# Mutating a nanobody against a DUF6916 protein

The target is a DUF6916 domain-containing protein from Oceanospirillaceae.

Target sequence: MEAITYDSMESLLGQQVTLSDQADNSVRLTISEVERTALDGDDWEAFAVSLEGQDDFRVPQGMYRLTHEAIGSGELFITAHGPTEYQAVISRKR

Starting nanobody, numbered sequentially rather than by an antibody scheme: EVQLVESGGGVVQPGGSLRLSCVASRIDSDLGIMAWYRQTPGNQRDWLATILIGGETYYADSVKGRFTVSRDNAKNTVYLQMNSLRPEDTALYYCRDVNDGYWGQGTLVTVSS

Backbone model:
């Protein structure tokens, strides 16, 4: 069962999630937006998740594990769009 | 499920170049968001580069400016062009679907004088 889906992310809108790296360092990010992308349709589940951090840390772009008690955990690719603004883009073949 | 096959590894001198390929083994499978990693013995796999379906690219700082990821969706293939290679680039290189994939055997790159 995939933990990171459009529905699971939308259900967590406004909540904090834990983002961790391979060394088990972690930060808390807030899900601020979940938006389907143009690729989304019958063949693809495709969406973007906007994540907000705080001024006291920076998340370098790369691969991370996202965890929340309601959904479990999954991997995602994070890009940085500002000092406290991040995005993950998901494209998964249905 | 999609199986991925990495190729193009070999032995090269410092300062040299190699081009790695990553091909989907099933003709009816489209590649998603694809990433390259490398691994040295005793360490976890390190992320190097990601390419989105639309072609946008992202790189780890350690390879930015030297490595270029590209894709040919018609061939279900992703490439990693590696320039200005250094001995520390010696590793087993893997490609992977970021959102749904398995690790293959990888392709070995050795940079040695």
């Amino acid at each position: 069962m995939e933990a990171i889906t459009y529905d699971s992310m939308e259900s967590l809108l406004g909540q904090q999630v834990t983002l961790s790296d391979q060394a088990d360092n972690s930060v808390r990010l807030t899900i601020s937006e979940v938006e389907r992308t143009a690729l989304d349709g019958d063949d693809w589940e495709a969406f973007a998740v906007s994540l907000e951090g705080q001024d006291d840390f920076r998340v370098p772009q790369g691969m991370y594990r996202l965890t929340h008690e309601a959904i479990g955990s999954g991997e995602l690719f994070i890009t940085a769009h500002g000092p406290t603004e991040y995005q993950a883009v998901i494209s998964r073949k249905r | 499920e999609v199986q991925l096959v990495e190729s193009g590894g070999g032995v090269v001198q410092p300062g040299g170049s190699l081009r790695l390929s990553c091909v989907a083994s099933r003709i009816d499978s489209d590649l998603g968001i694809m990433a390259w990693y490398r691994q040295t013995p005793g360490n976890q796999r390190d992320w190097l580069a990601t390419i989105l379906i639309g072609g946008e690219t992202y790189y780890a700082d350690s390879v930015k400016g030297r490595f270029t990821v590209s894709r040919d969706n018609a061939k279900n293939t992703v490439y990693l062009q590696m320039n200005s290679l250094r001995p520390e680039d010696t590793a087993l290189y893997y490609c992977r679907d970021v959102n749904d994939g398995y690790w293959g055997q990888g392709t070995l790159v050795t940079v040695s004088s």

Every structure and effect on binding described here is a computed prediction, not a measurement.

## 1. Positions 29, 32 and 98

What happens with aspartate in place of Ser29, proline in place of Gly32 and methionine in place of Val98? On the target, Ser29 has no steady partner, Gly32 grazes Trp44, and Val98 rests against Met63.

The mutant is a poorer predicted binder and is dropped. It cannot be placed reliably on the target, and no single mutation can be blamed.

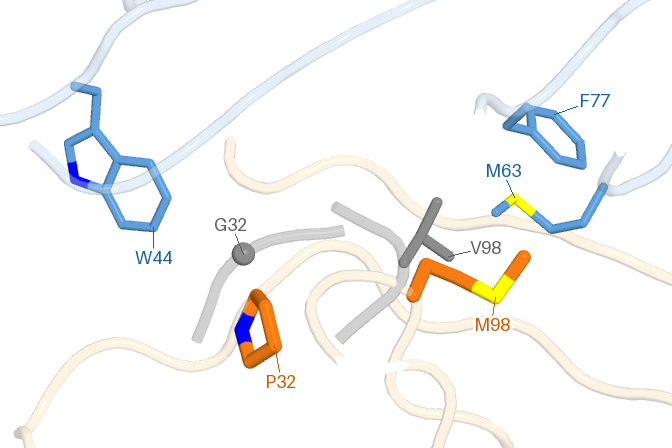
Methionine in place of Val98 and proline in place of Gly32, with old side chains gray, new ones orange, and target Trp44, Met63 and Phe77 blue. In every panel, a dashed line is a polar contact in that particular model; the description keeps to bonds found in a majority of the models.

## 2. Position 29

What does aspartate in place of Ser29 do alone? This CDR1 serine makes no lasting target contact.

Predicted affinity is about the same, so the starting design remains the running best. Aspartate finds no partner either, and the backbone of binder Tyr59 loses its hydrogen bond to target Gln61.

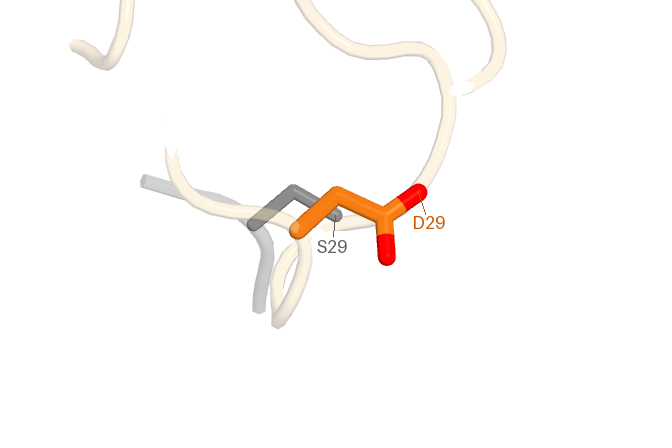
Aspartate in place of Ser29, with no target residue near enough to draw.

## 3. Positions 30, 33 and 50

How do glutamate in place of Asp30, histidine in place of Ile33 and tyrosine in place of Thr50 fare together? Asp30 touches target Trp44 and forms a salt bridge with Lys93. Ile33 lies along the target's Val89–Ser91 strand, and Thr50 meets its Phe77.

The combination is predicted to improve binding and becomes the running best. Glu30 contacts target Trp44 and Lys93, His33 keeps only Ser91, and Tyr50 spans Met63 and Phe77. Binder Tyr37 trades target Met63 for a hydrogen bond to Glu75, while binder Trp47 and Tyr59 release target Gln61. Broader hydrophobic coverage by the tyrosine may help, but its share is not isolated.

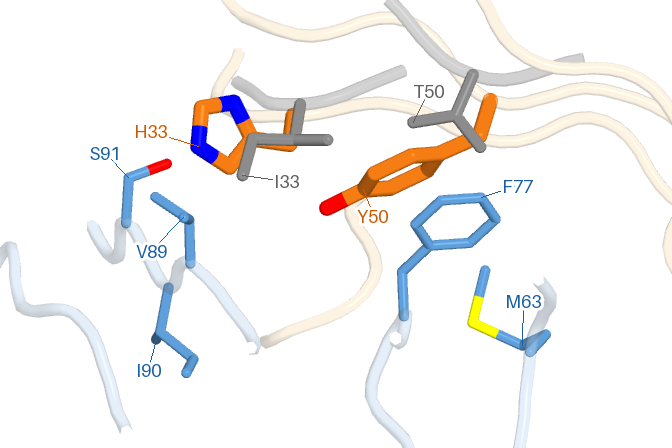
Histidine in place of Ile33 and tyrosine in place of Thr50, with target Met63, Phe77 and Val89–Ser91.

## 4. Position 30

Does serine in place of Glu30 matter? The glutamate leans on target Trp44 and Lys93.

Predicted affinity hardly moves, and Glu30 stays. Serine touches only Trp44, suggesting that the lysine contact is dispensable here.

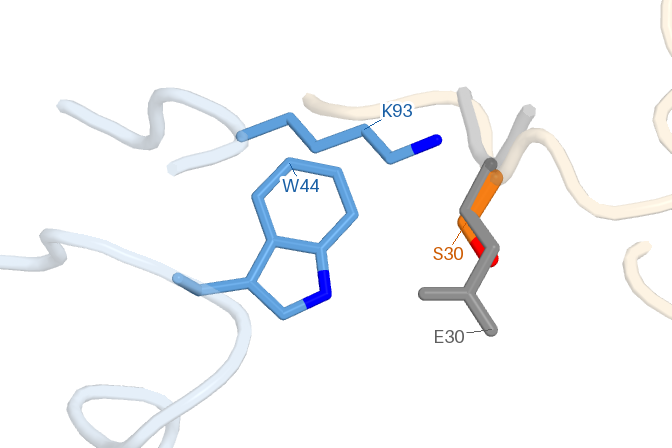
Serine in place of Glu30, beside target Trp44 and Lys93.

## 5. Positions 28, 30 and 100

What about glycine in place of Asp28, glutamine in place of Glu30 and threonine in place of Asp100? Asp28 brushes target Lys93, Glu30 meets that lysine and Trp44, and Asp100 has no steady partner.

This is a roughly equal predicted binder and is not kept. Gln30 adds a hydrogen bond to target Trp44 and Thr100 reaches target Arg92, so extra contacts need not bring a net gain.

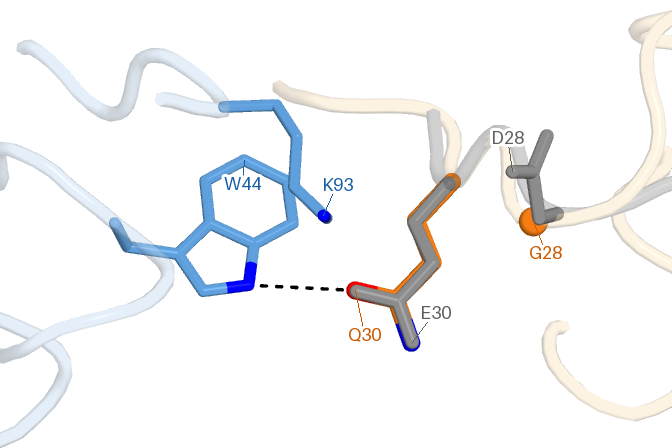
Glutamine in place of Glu30 and glycine in place of Asp28, with target Trp44 and Lys93.

## 6. Position 32

What follows from tryptophan in place of Gly32? The glycine lightly touches target Trp44 and Ser91.

The mutation is expected to reduce affinity sharply and is discarded. No dependable bound arrangement emerges. Perhaps the ring lacks room, or CDR1 needs glycine's backbone freedom.

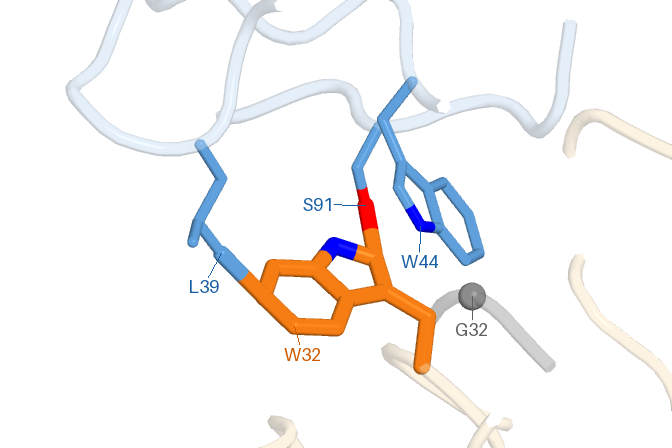
Tryptophan in place of Gly32, near target Leu39, Trp44 and Ser91.

## 7. Position 100

How does asparagine in place of Asp100 affect binding? This CDR3 aspartate has no consistent target contact.

Predicted affinity is much higher, making this the running best. Asn100 rests on target Arg92 and hydrogen-bonds to the backbone of Lys93, although binder Tyr37 loses its bond to target Glu75. The likely advantage is that an amide can donate a hydrogen bond, which a charged carboxylate cannot, and is less costly to bury.

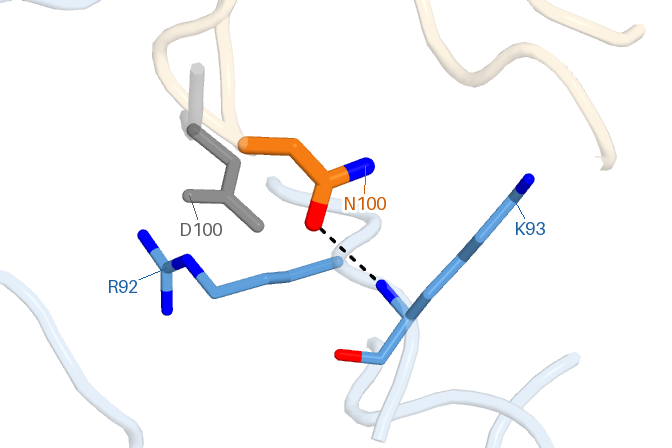
Asparagine in place of Asp100, with target Arg92 and Lys93.

## 8. Positions 29, 31 and 50

What comes of arginine in place of Ser29, tryptophan in place of Leu31 and phenylalanine in place of Tyr50? Ser29 lacks a partner, Leu31 skims target Trp44, and Tyr50 covers target Met63 and Phe77.

The result is a far poorer predicted binder, and it is set aside. Trp31 and Phe50 keep the old contacts, while Arg29 meets target Lys93. Charge repulsion or the missing tyrosine hydroxyl could be responsible, but the effects cannot be separated.

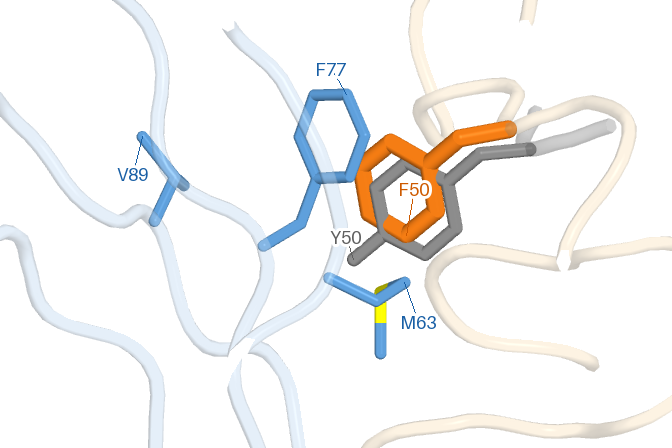
Phenylalanine in place of Tyr50, with target Met63, Phe77 and Val89.

## 9. Position 50

How does leucine in place of Tyr50 compare? The tyrosine lies against target Met63 and Phe77.

Predicted affinity is far lower, so Tyr50 stays. Leucine retains Phe77 but loses Met63, probably because it is too short to span both.

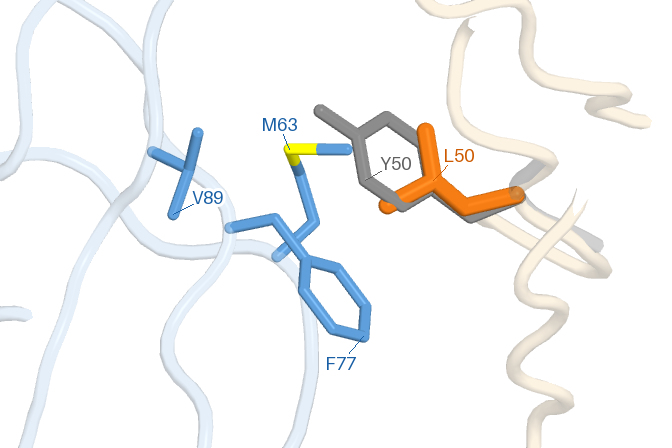
Leucine in place of Tyr50, near target Met63, Phe77 and Val89.

## 10. Position 100

What does tryptophan in place of Asn100 do? The asparagine contacts target Arg92 and bonds to the Lys93 backbone.

It is predicted to impair binding greatly and is rejected. Tryptophan leans on Lys93 but loses both earlier interactions, suggesting that a precise polar fit matters more than bulk.

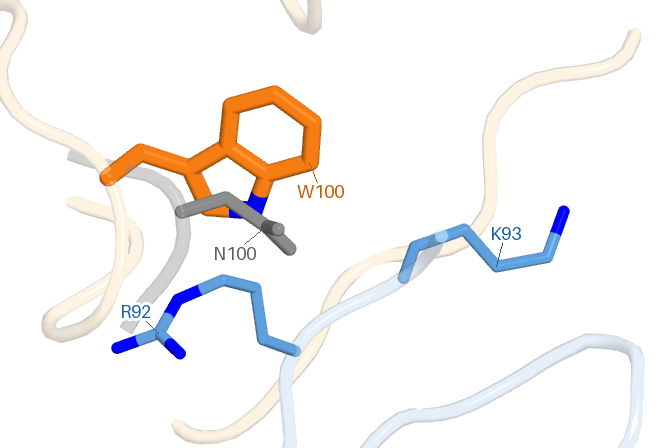
Tryptophan in place of Asn100, beside target Arg92 and Lys93.

## 11. Position 98

Does threonine in place of Val98 make a difference? The valine sits against target Met63.

The mutant is a much poorer predicted binder, and Val98 remains. Threonine only grazes Met63, though binder Tyr37 regains its bond to target Glu75. The two side chains are similar in shape, so swapping a methyl for a hydroxyl probably spoils a hydrophobic contact.

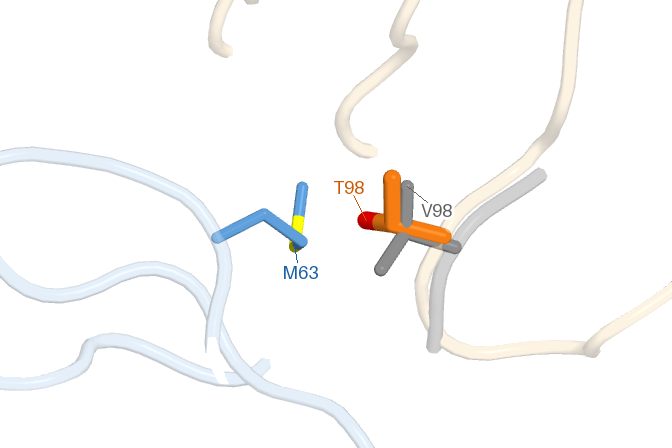
Threonine in place of Val98, with target Met63.

## 12. Positions 50, 53 and 58

How does CDR2 respond to isoleucine in place of Tyr50, valine in place of Ile53 and asparagine in place of Tyr58? On the target, Tyr50 covers Met63 and Phe77, Ile53 meets Trp44, and Tyr58 touches Gln61, Phe77 and Thr79.

These mutations are expected to reduce affinity substantially, and none is kept. The new residues give up target Met63, Trp44 and Thr79, and binder Asn100 loses its bond to target Lys93. Binder Asn58, His33 and Tyr37 gain hydrogen bonds, which apparently cannot make up for these losses.

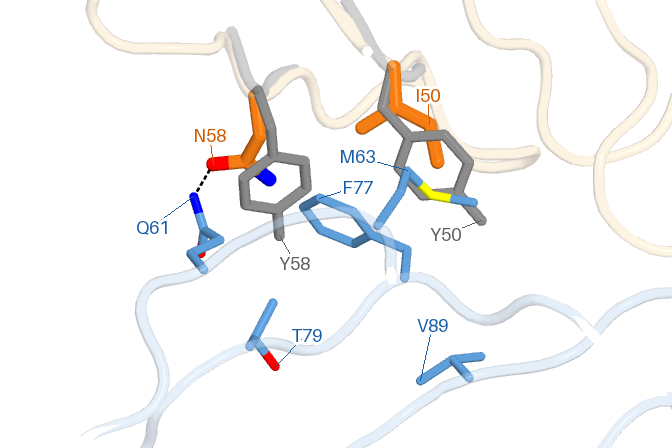
Asparagine in place of Tyr58 and isoleucine in place of Tyr50, with target Gln61, Met63, Phe77 and Thr79.

## 13. Position 99

What changes with leucine in place of Asn99? The asparagine lies along target Ile90–Arg92, bonding through its side chain to the Ser91 backbone and through its own backbone to Arg92.

Predicted affinity is lower, so Asn99 is retained. Leucine preserves the Arg92 bond and contact with Ile90 and Ser91, but its side chain cannot hydrogen-bond, which likely explains the drop.

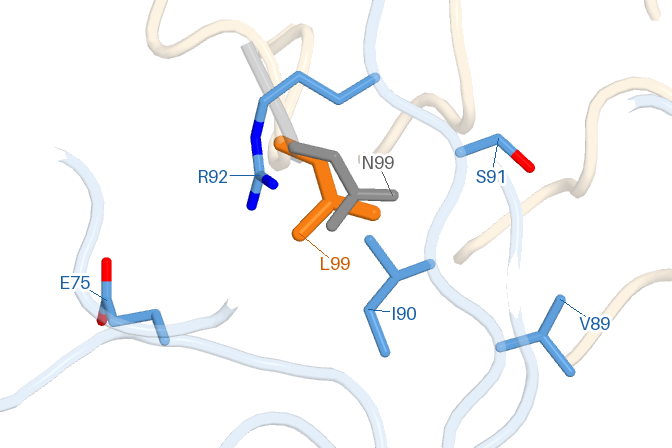
Leucine in place of Asn99, near target Glu75 and Val89–Arg92.

## 14. Position 32

How does phenylalanine in place of Gly32 fare? The glycine just brushes target Trp44.

This far poorer predicted binder is dropped. As with tryptophan, its placement is uncertain, again suggesting a need for glycine's small size or flexibility.

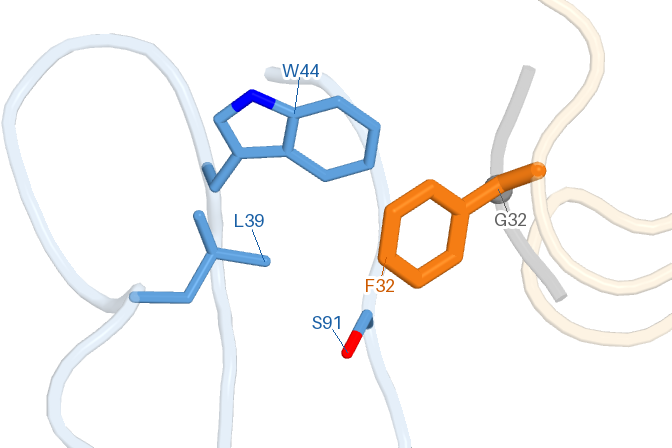
Phenylalanine in place of Gly32, with target Leu39, Trp44 and Ser91.

## 15. Positions 50, 58 and 100

What results from asparagine in place of Tyr50, serine in place of Tyr58 and tyrosine in place of Asn100? The original tyrosines cover target Gln61, Met63, Phe77 and Thr79, while Asn100 engages target Arg92 and Lys93.

The set is predicted to impair binding severely and is not adopted. There is no trustworthy complex to inspect, though removing several supports at once is a plausible cause.

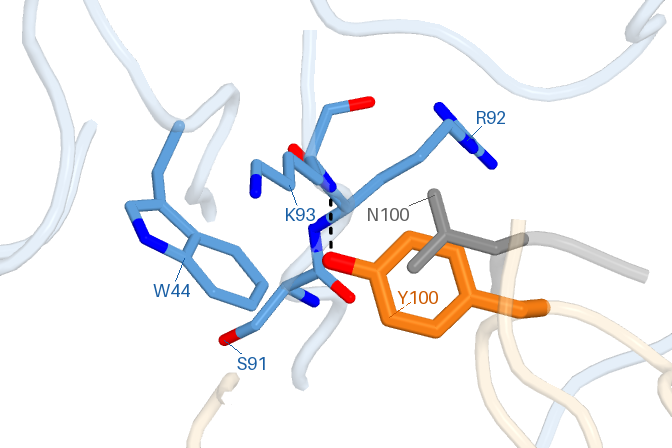
Tyrosine in place of Asn100, near target Trp44 and Ser91–Lys93.

## 16. Position 29

What does aspartate in place of Ser29 do in the present running best? The serine still has no steady target contact.

It is expected to enhance affinity greatly, and the mutant becomes the running best. Asp29 has no steady partner either, so contacts do not explain the gain. The same mutation is neutral in the starting design, so its effect may depend on the surrounding sequence.

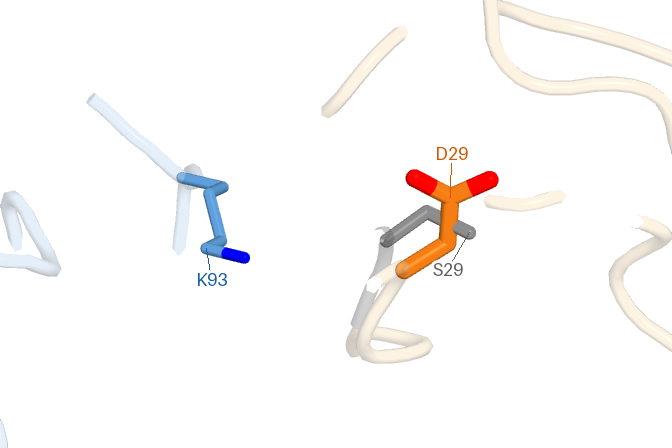
Aspartate in place of Ser29, with target Lys93.

## 17. Position 99

What is the effect of lysine in place of Asn99? The asparagine touches target Ile90 and hydrogen-bonds with Ser91 and Arg92.

Predicted affinity is much lower, and the mutant is discarded. Lysine forms a salt bridge with target Glu2 and bonds to the Glu75 backbone, and nearby contacts rearrange. Both original hydrogen bonds vanish, and they probably matter more than the replacements.

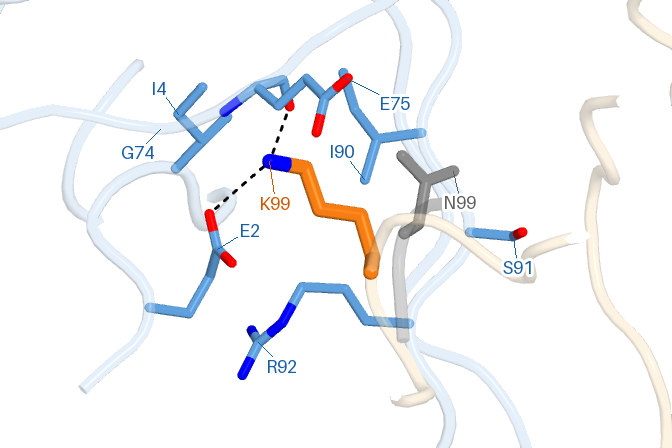
Lysine in place of Asn99, with target Glu2, Glu75 and Ile90–Arg92.

## 18. Position 50

What happens with tryptophan in place of Tyr50? The tyrosine bridges target Met63 and Phe77.

The mutant is a much poorer predicted binder, so tyrosine remains. No reliable binding geometry is found, possibly because the double ring is too bulky.

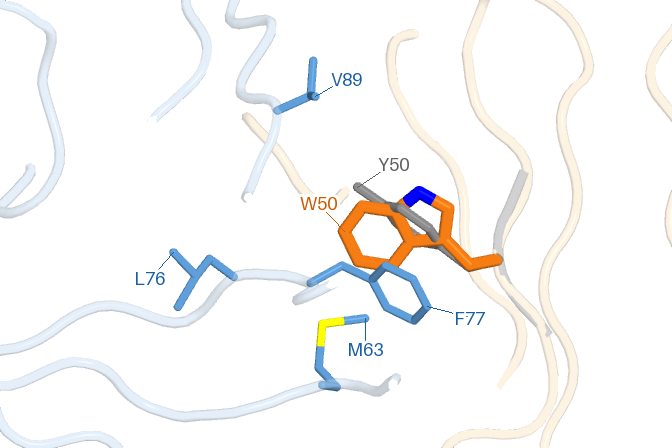
Tryptophan in place of Tyr50, overlaid on the earlier design's pose, with target Met63, Leu76, Phe77 and Val89.

## What this target wants

The best design overall is mutant 16, a far better predicted binder than the start, with a confidently modelled interface. It carries forward Asp29, Glu30, His33, Tyr50 and Asn100.

Final sequence: EVQLVESGGGVVQPGGSLRLSCVASRIDDELGHMAWYRQTPGNQRDWLAYILIGGETYYADSVKGRFTVSRDNAKNTVYLQMNSLRPEDTALYYCRDVNNGYWGQGTLVTVSS

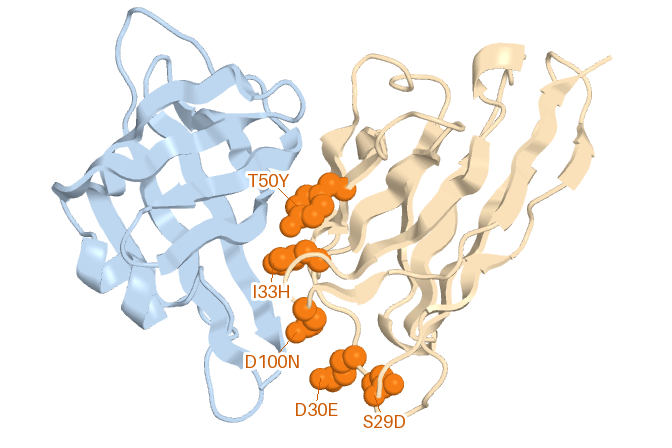
The final complex, with the target pale blue, the binder pale orange and the changed side chains as orange spheres.

The predictions favor hydrophobic cover for target Met63 and Phe77, supplied by binder Tyr50 and Val98 alongside Tyr37, Trp47 and Tyr58. Along the target's Ile90–Lys93 strand, they favor asparagines at binder positions 99 and 100, whose compact amides bond to the backbone. Aspartate is preferred at 29 in this design, for unclear reasons, while position 30 tolerates several polar residues. Binder His33, Gln44 and Arg96 add polar links to target Ser91, Gln22 and Glu75 respectively, though none is tested alone.

The predictions disfavor bulky rings at binder position 32, leucine or tryptophan at 50, polar threonine at 98, and trading either asparagine's hydrogen bond for bulk or charge.